Q: The target is a bacterial ester cyclase: MNAKDLVATYIEEVWNCGNLAALSDLTAPGFTYHLGGQPPRDLAGMEQFLAGTREAFPDWRVTVESIVGNESLVAVRWSGEVTHLGLFHGAPATGKKVSVSGINLYRIEGGKVAQEWEQMDSLGMLGQLGILPT

The starting nanobody, numbered sequentially along the chain, is: EVQLQASGGGFVQPGGSLRLSCAASGSDISKYNIGWFRQAPGKEREFVSAIFNFFDEFSYYADSVKGRFTISRDNSKNTVYLQMNSLRAEDTATYYCAPLELGTDGVKVDYWGQGTQVTVSS

Modelled complex:
């Protein structure tokens, strides 16, 4: 499986399906997940993050809009529409459908995802949820 | 439960600067979204600025203060600051800092502490 196919599979199984067995199988030892400026998460931290995301947005699903890279480094532009149906940073479910988008970069090592960096439109998402002050 | 104390107000001429402090006790300020609000006599309390800690730390400003005010956090001092530059007479108000709770209708503030007075006058 080439690097782009690995990353597409990872996004579908891990992010879109919440498949924790796939998360373990598709990641390298020492895997780290990086969201913006937050401290990096190891595999256990990534599992907790995915659970929280799906609690807040049970329909979490993203589309790969663009995918470029080589056998060691892959970049993905993604987007989706998700529904705020659970607790999110202390905010009770609003029922609002929001558009989300971002770019992730993946380092590939030994046919596995070794690192994932994510930048997403946090201001746009929070604005749509109506939780920014006016 | 975090407790916040606003301070640093005073008298300043138009075009001048002040730095307000929002010092936390009882908890780590880095775990909270912190907002500054202000209330002029006879007016409703209005939003000024906030520092959020969601996916990344980011700052958010009311249109009336963008480019003039800067919010920042110093975790070593357990304090959020509001640097106010290019002050105008209409910035005269009592300024309050508060932890922001997220609700279905946006942010809410459960408790208002004591404010700090800022007076901009020649």
């Amino acid at each position: 499986m080439n690097a782009k196919d690995l990353v597409a599979t990872y996004i579908e199984e891990v992010w879109n399906c919440g498949n924790l067995a796939a998360l373990s199988d598709l990641t390298a030892p020492g895997f780290t997940y990086h969201l913006g400026g937050q401290p990096p998460r190891d595999l256990a931290g990534m599992e907790q993050f995915l659970a929280g995301t799906r609690e807040a947005f049970p329909d979490w699903r993203v589309t790969v809009e663009s995918i470029v890279g080589n056998e060691s480094l892959v970049a993905v532009r993604w987007s989706g529409e998700v529904t705020h149906l659970g607790l999110f940073h202390g905010a009770p479910a609003t029922g609002k459908k929001v558009s989300v988008s971002g770019i992730n970069l993946y380092r590939i090592e030994g046919g596995k995802v070794a690192q994932e960096w994510e930048q997403m439109d946090s201001l746009g998402m929070l604005g749509q949820l109506g939780i920014l002050p006016t | 439960e975090v407790q916040l104390q606003a301070s640093g107000g005073g008298f300043v001429q138009p075009g001048g600067s002040l730095r307000l402090s929002c010092a936390a006790s009882g908890s780590d300020i880095s775990k909270y979204n912190i907002g500054w609000f202000r209330q002029a006599p006879g007016k409703e309390r209005e939003f000024v600025s906030a520092i959020f800690n969601f996916f990344d730390e980011f700052s958010y400003y009311a249109d009336s203060v963008k480019g003039r005010f800067t919010i920042s956090r110093d975790n070593s001092k357990n304090t959020v600051y509001l640097q106010m530059n290019s002050l105008r007479a209409e910035d005269t108000a009592t300024y309050y800092c508060a932890p922001l709770e997220l609700g279905t209708d946006g942010v809410k503030v459960d408790y208002w502490g004591q404010g700090t007075q800022v007076t901009v006058s020649s």

A: All structures are computed, and every effect described is a prediction rather than a measurement.

Q: Is binding lost with D56G in the binder's CDR2?

A: No, predicted binding is preserved. Glycine gives up aspartate's hydrogen bond to the target's G37 backbone, while binder F55 reaches target F49 and nearby hydrogen bonds rearrange. These changes may cancel out. The starting design remains the template.

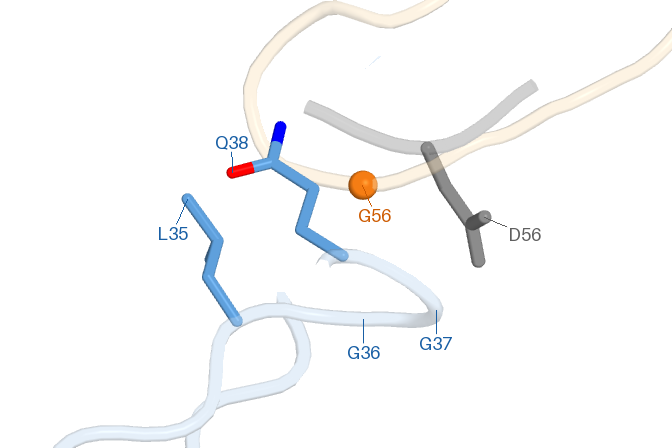
D56G beside target L35, G36, G37 and Q38, with old side chains in gray, new in orange and target residues in blue. The close-ups each come from a single predicted structure, whose polar contacts are dashed; the description keeps to bonds found in a majority of the models.

Q: Could F54N and F58L in CDR2, with D105S in CDR3, boost binding?

A: No, they are predicted to reduce it, and the modelled pose is uncertain. Both phenylalanines lie against target L126 in the template, so losing hydrophobic surface may hurt, though no single swap can be blamed. The template stays.

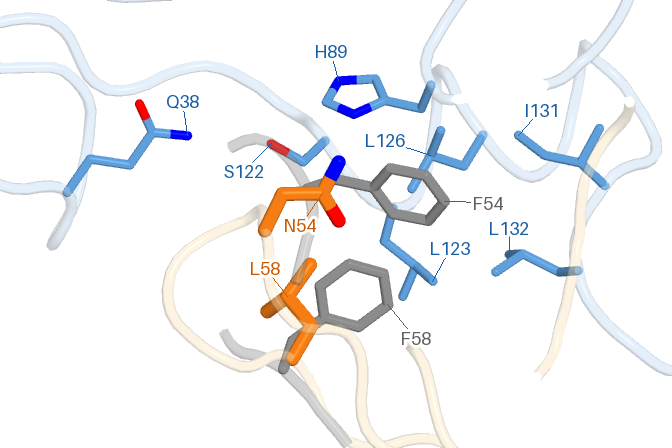
F54N and F58L overlaid on the earlier pose, near target H89, L126 and L132.

Q: Is the interaction likely to be reinforced by F58I alone?

A: Yes, it is predicted to be reinforced. Phenylalanine touches target L126 and L132, whereas isoleucine settles against S122, L123 and L126. A compact, branched side chain seems to suit this helix. This design becomes the template.

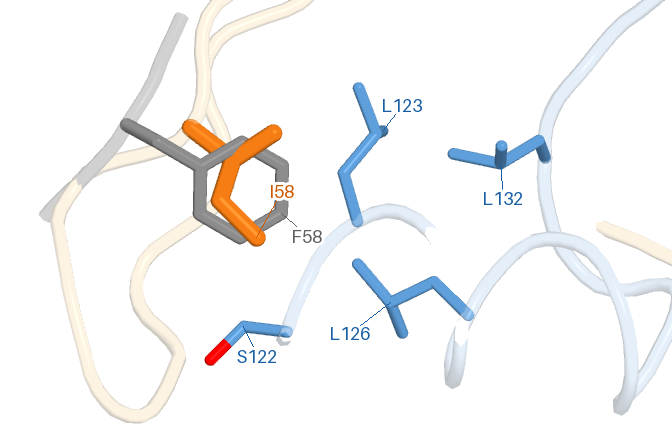
F58I with target S122, L123, L126 and L132.

Q: Does D56K make the association less stable?

A: Yes, it is predicted to become less stable. The hydrogen bond to the target's G37 backbone disappears, and lysine only brushes that loop, apparently adding bulk and charge without a partner. The swap is dropped.

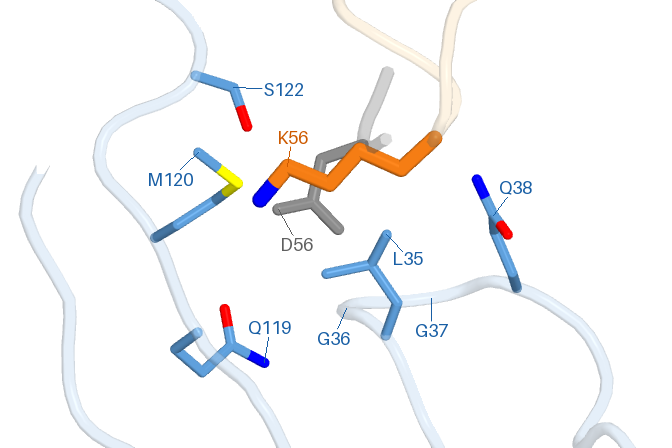
D56K near target G36, G37, Q38, Q119 and S122.

Q: Is binding lost with D56G, now that I58 is present?

A: No, predicted binding improves. The bond to target G37 again goes, while binder N53 bonds to target Q38, and binder F54 and F55 reach target L129 and F49. Glycine may let the loop settle, with a benefit that depends on I58. This is the new template.

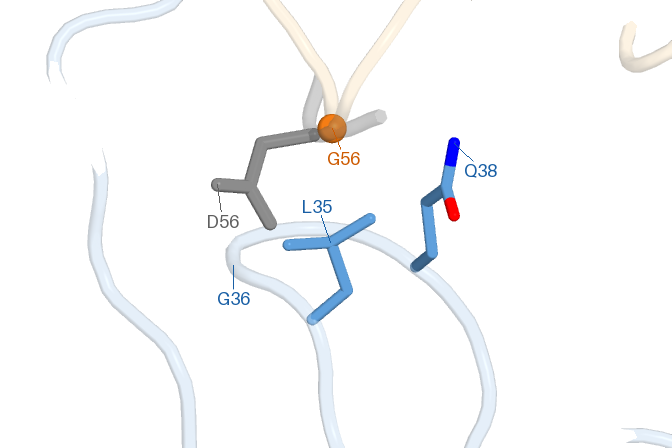
D56G near target L35, G36 and Q38, with the old binder overlaid on the new pose.

Q: Could N53I, in CDR2, boost binding?

A: No, predicted binding stays level. Isoleucine cannot keep asparagine's hydrogen bond to target Q38, but the backbone of binder F54 gains one to target S122. The Q38 bond looks dispensable. The template is unchanged.

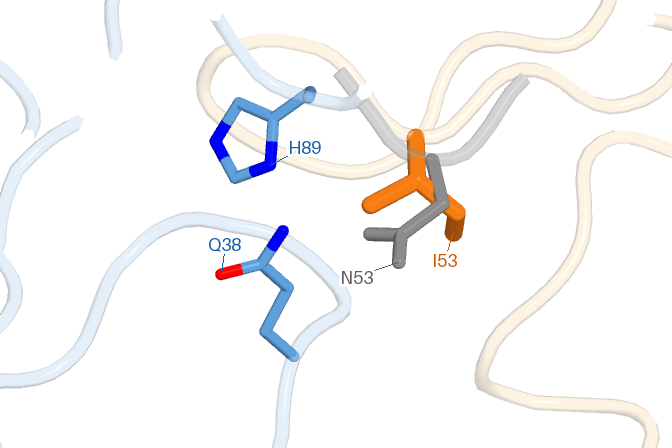
N53I beside target Q38 and H89.

Q: Is the interaction likely to be reinforced by N53H?

A: No, it is predicted to be badly undermined. Histidine rests against target Q38 without the hydrogen bond. Since isoleucine also loses that bond, the likelier cause is the ring disturbing CDR2: binder F54 leaves target M125 and L129, and binder E57 loses its backbone bond to target G36. N53 stays.

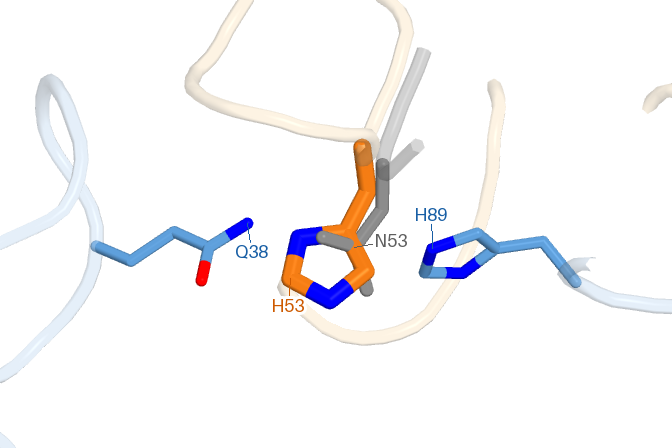
N53H beside target Q38 and H89.

Q: Does G106F, in CDR3, make the association less stable?

A: Yes, much less stable in the prediction. Phenylalanine reaches target P133 but forfeits glycine's backbone hydrogen bond to target G130. That close approach may need glycine's small size or flexibility, so G106 stays.

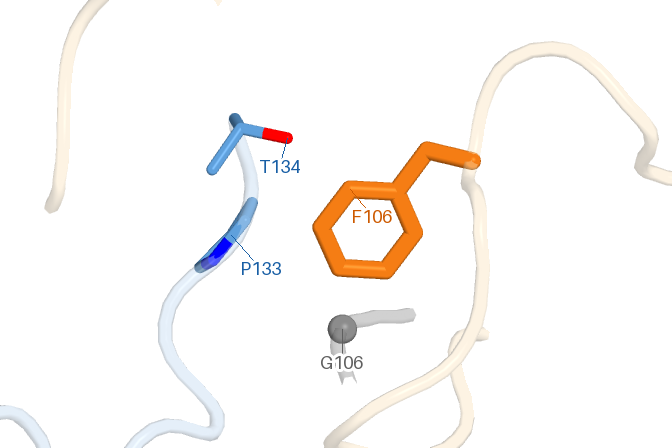
G106F near target P133 and T134, with the old binder overlaid on the new pose.

Q: Is binding lost with F54P?

A: Yes, predicted binding declines sharply, and no reliable pose emerges. The template's F54 nestles among target F88, M125, L126 and L129, its backbone bonding to H89. Proline removes the aromatic ring and constrains the backbone, and either could matter. The swap is discarded.

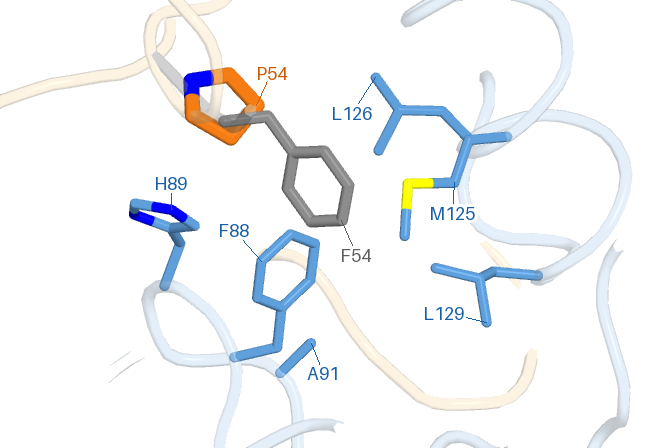
F54P with target F88, H89, M125, L126 and L129.

Q: Could I58R boost binding?

A: No, it is predicted to reduce binding greatly, and the pose is uncertain. Isoleucine covers target S122, L123 and L126, a largely nonpolar patch that probably suits a long, charged arginine poorly. The template keeps I58.

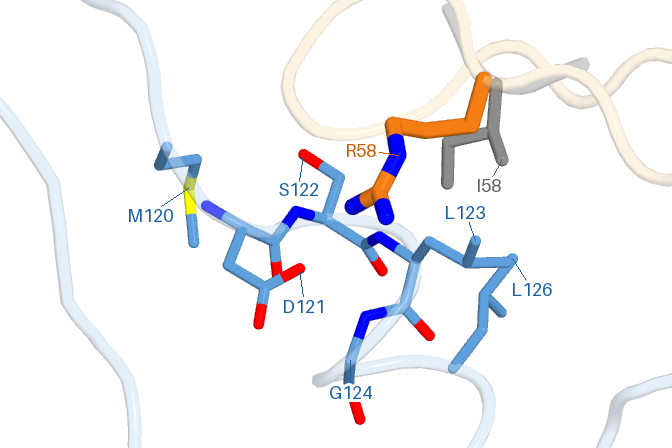
I58R overlaid on the earlier pose, near target S122, L123 and L126.

Q: Is the interaction likely to be reinforced by L102Y in CDR3?

A: No, it is predicted to be severely undermined. Tyrosine touches target A91 and I131 just as leucine does, so those contacts don't explain it. The harm may be indirect, as binder F54 loses target M125 and L129, and binder E57 loses its bond to target G36. The template stands.

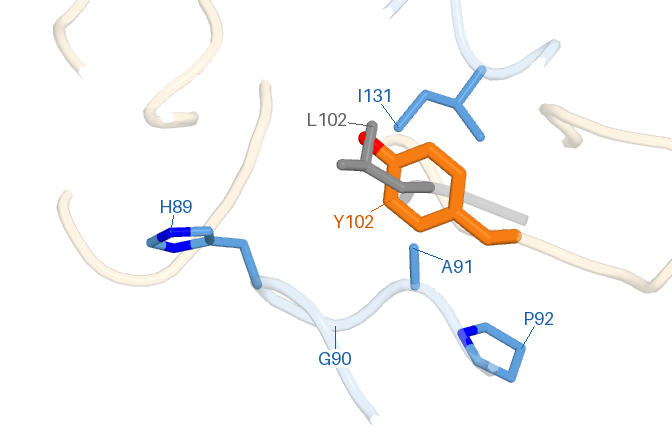
L102Y with target A91, I131 and their neighbours.

Q: Do N53L, L102F and G103E together make the association less stable?

A: No, it is predicted to become more stable. Binder F102 keeps target A91 and I131 and adds G90 and L126. Binder L53 gives up the bond to target Q38, and E103, like the glycine it replaces, hardly touches the target. Meanwhile binder F55 reaches target T53 and F57. Broader nonpolar packing may help, but no swap can be credited alone. All three enter the template.

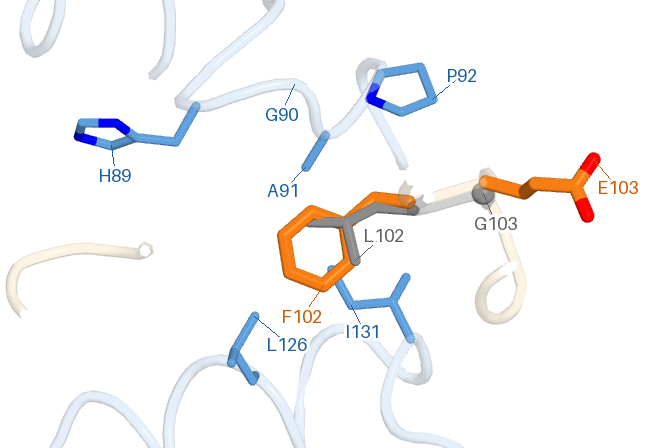
L102F and G103E near target G90, A91, P92, L126 and I131.

Q: Is binding lost with G56R?

A: Yes, predicted binding falls steeply. Arginine forms a hydrogen bond to target S122, but binder F54 loses its own bond there, and binder F55 leaves target F49 and T53. As with lysine, a long, positive side chain seems to fit badly here. G56 stays.

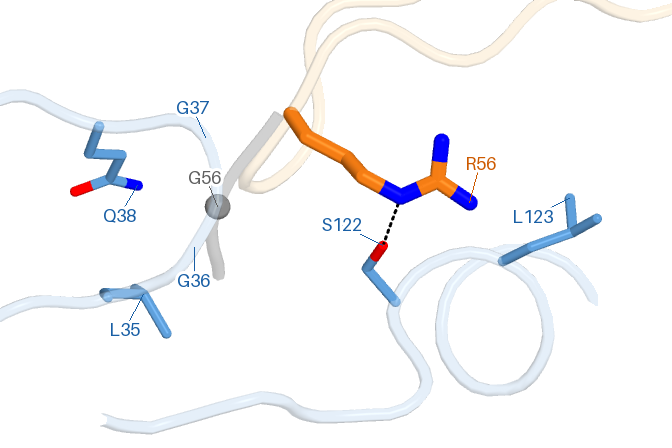
G56R near target L35, G36, Q38 and S122.

Q: Could F52L, in CDR2, boost binding?

A: Yes, it is predicted to do so. Leucine keeps target L126 and P133 but releases L132. Binder F47 reaches target T134 and binder G106 regains its bond to target G130, although binder Y60 loses its bond to target P133. The smaller side chain may let the target's tail settle better. This becomes the template.

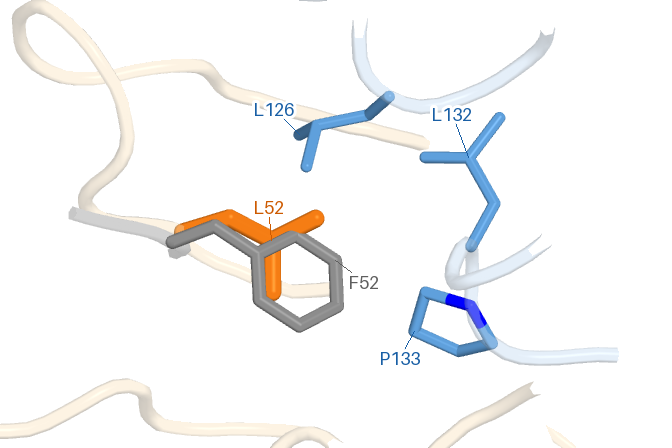
F52L with target L126, L132 and P133.

Q: Is the interaction likely to be reinforced by L52I, E57K and I58Y?

A: No, it is predicted to be heavily undermined, with no dependable pose. In the template, L52 and I58 both touch target L126, and E57 lies against target G36 and G37. Altered branching, reversed charge or added bulk could each be responsible. None is kept.

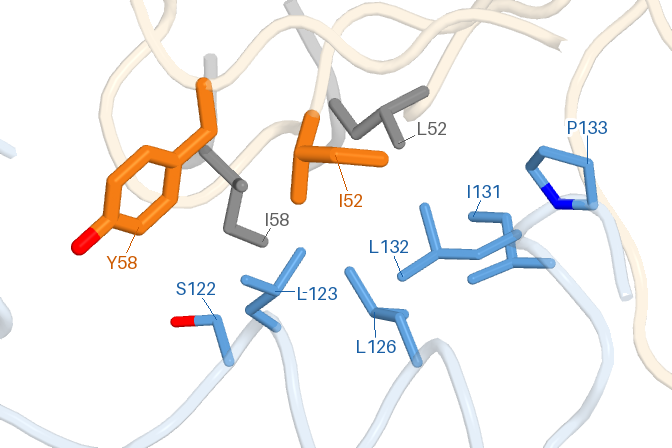
L52I and I58Y near target S122, L123, L126 and P133.

Q: Does K31D, in CDR1, make the association less stable?

A: No, predicted stability is about the same, although binder G106 loses its bond to target G130. Neither lysine nor aspartate makes steady contact with the target, which probably explains why the charge reversal is tolerated. The template stays.

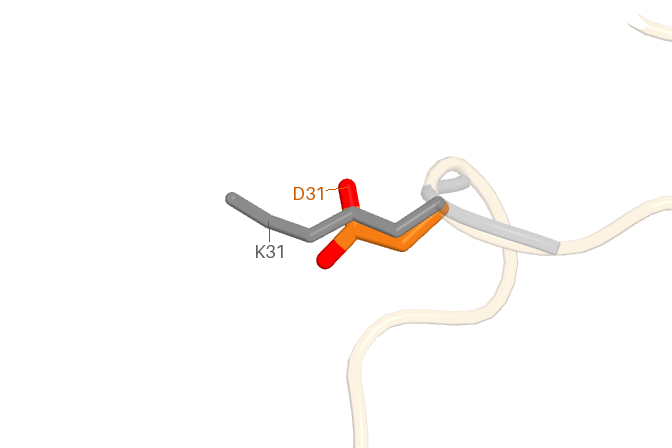
K31D, with no target residue close enough to be drawn.

Q: Is binding lost with F54Y?

A: Yes, predicted binding drops sharply. Tyrosine bonds to the target's I131 backbone and keeps L126, but leaves F88, A91, M125 and L129. Binder F55 also loses target T53 and F57. The hydroxyl seems to draw the ring out of its hydrophobic site. F54 stays.

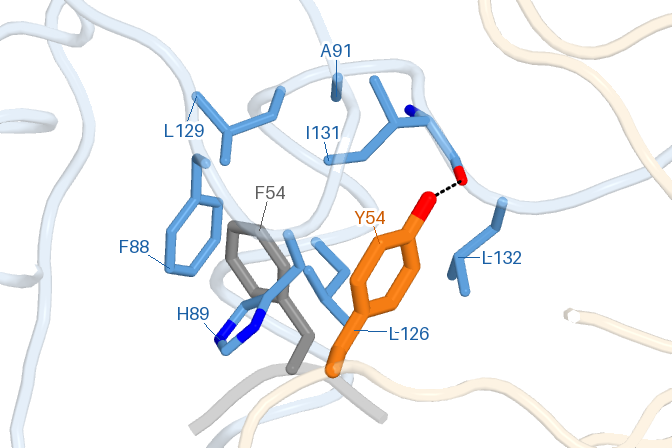
F54Y with target F88, H89, L126, L129 and I131.

Q: Which design is best overall?

A: The template carrying F52L, N53L, D56G, F58I, L102F and G103E, which has a confidently modelled interface and is predicted to bind far better than the start: EVQLQASGGGFVQPGGSLRLSCAASGSDISKYNIGWFRQAPGKEREFVSAILLFFGEISYYADSVKGRFTISRDNSKNTVYLQMNSLRAEDTATYYCAPLEFETDGVKVDYWGQGTQVTVSS

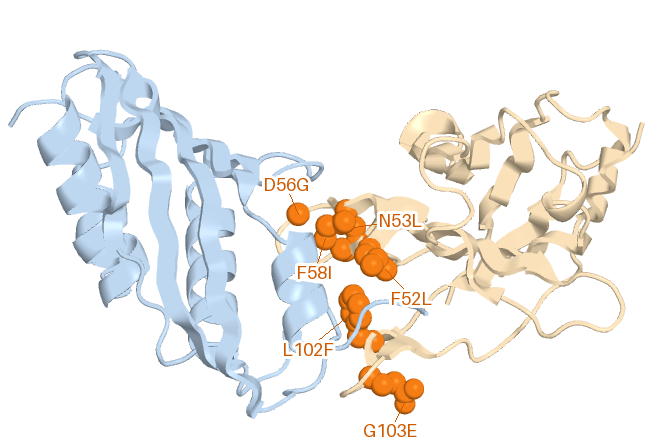
The final complex, with the target pale blue, the binder pale orange and side chains that differ from the start as orange spheres.

Q: What does this target want from a binder?

A: The predictions favor a hydrophobic CDR2. Phenylalanine at binder position 54 lies against target F88, A91, M125, L126 and L129. Binder F55, never swapped, sits among target F49, T53, F57, W60, F88, M120 and M125. Medium-sized aliphatic side chains suit 52 and 58, with leucine and isoleucine flanking target L126.

Around that core, they favor glycine at 56 when I58 is present, and glycine at 106 near target G130. Phenylalanine at 102 fits against target A91 and I131, though its benefit is not isolated. Framework residues F47 and Y60, with V107 in CDR3, cover target P133.

They disfavor long, positive side chains at 56 or 58, tyrosine at 54 or 102, proline at 54, histidine at 53 and phenylalanine at 106. A new hydrogen bond appears to be a poor trade when it displaces the binder's F54 or F55.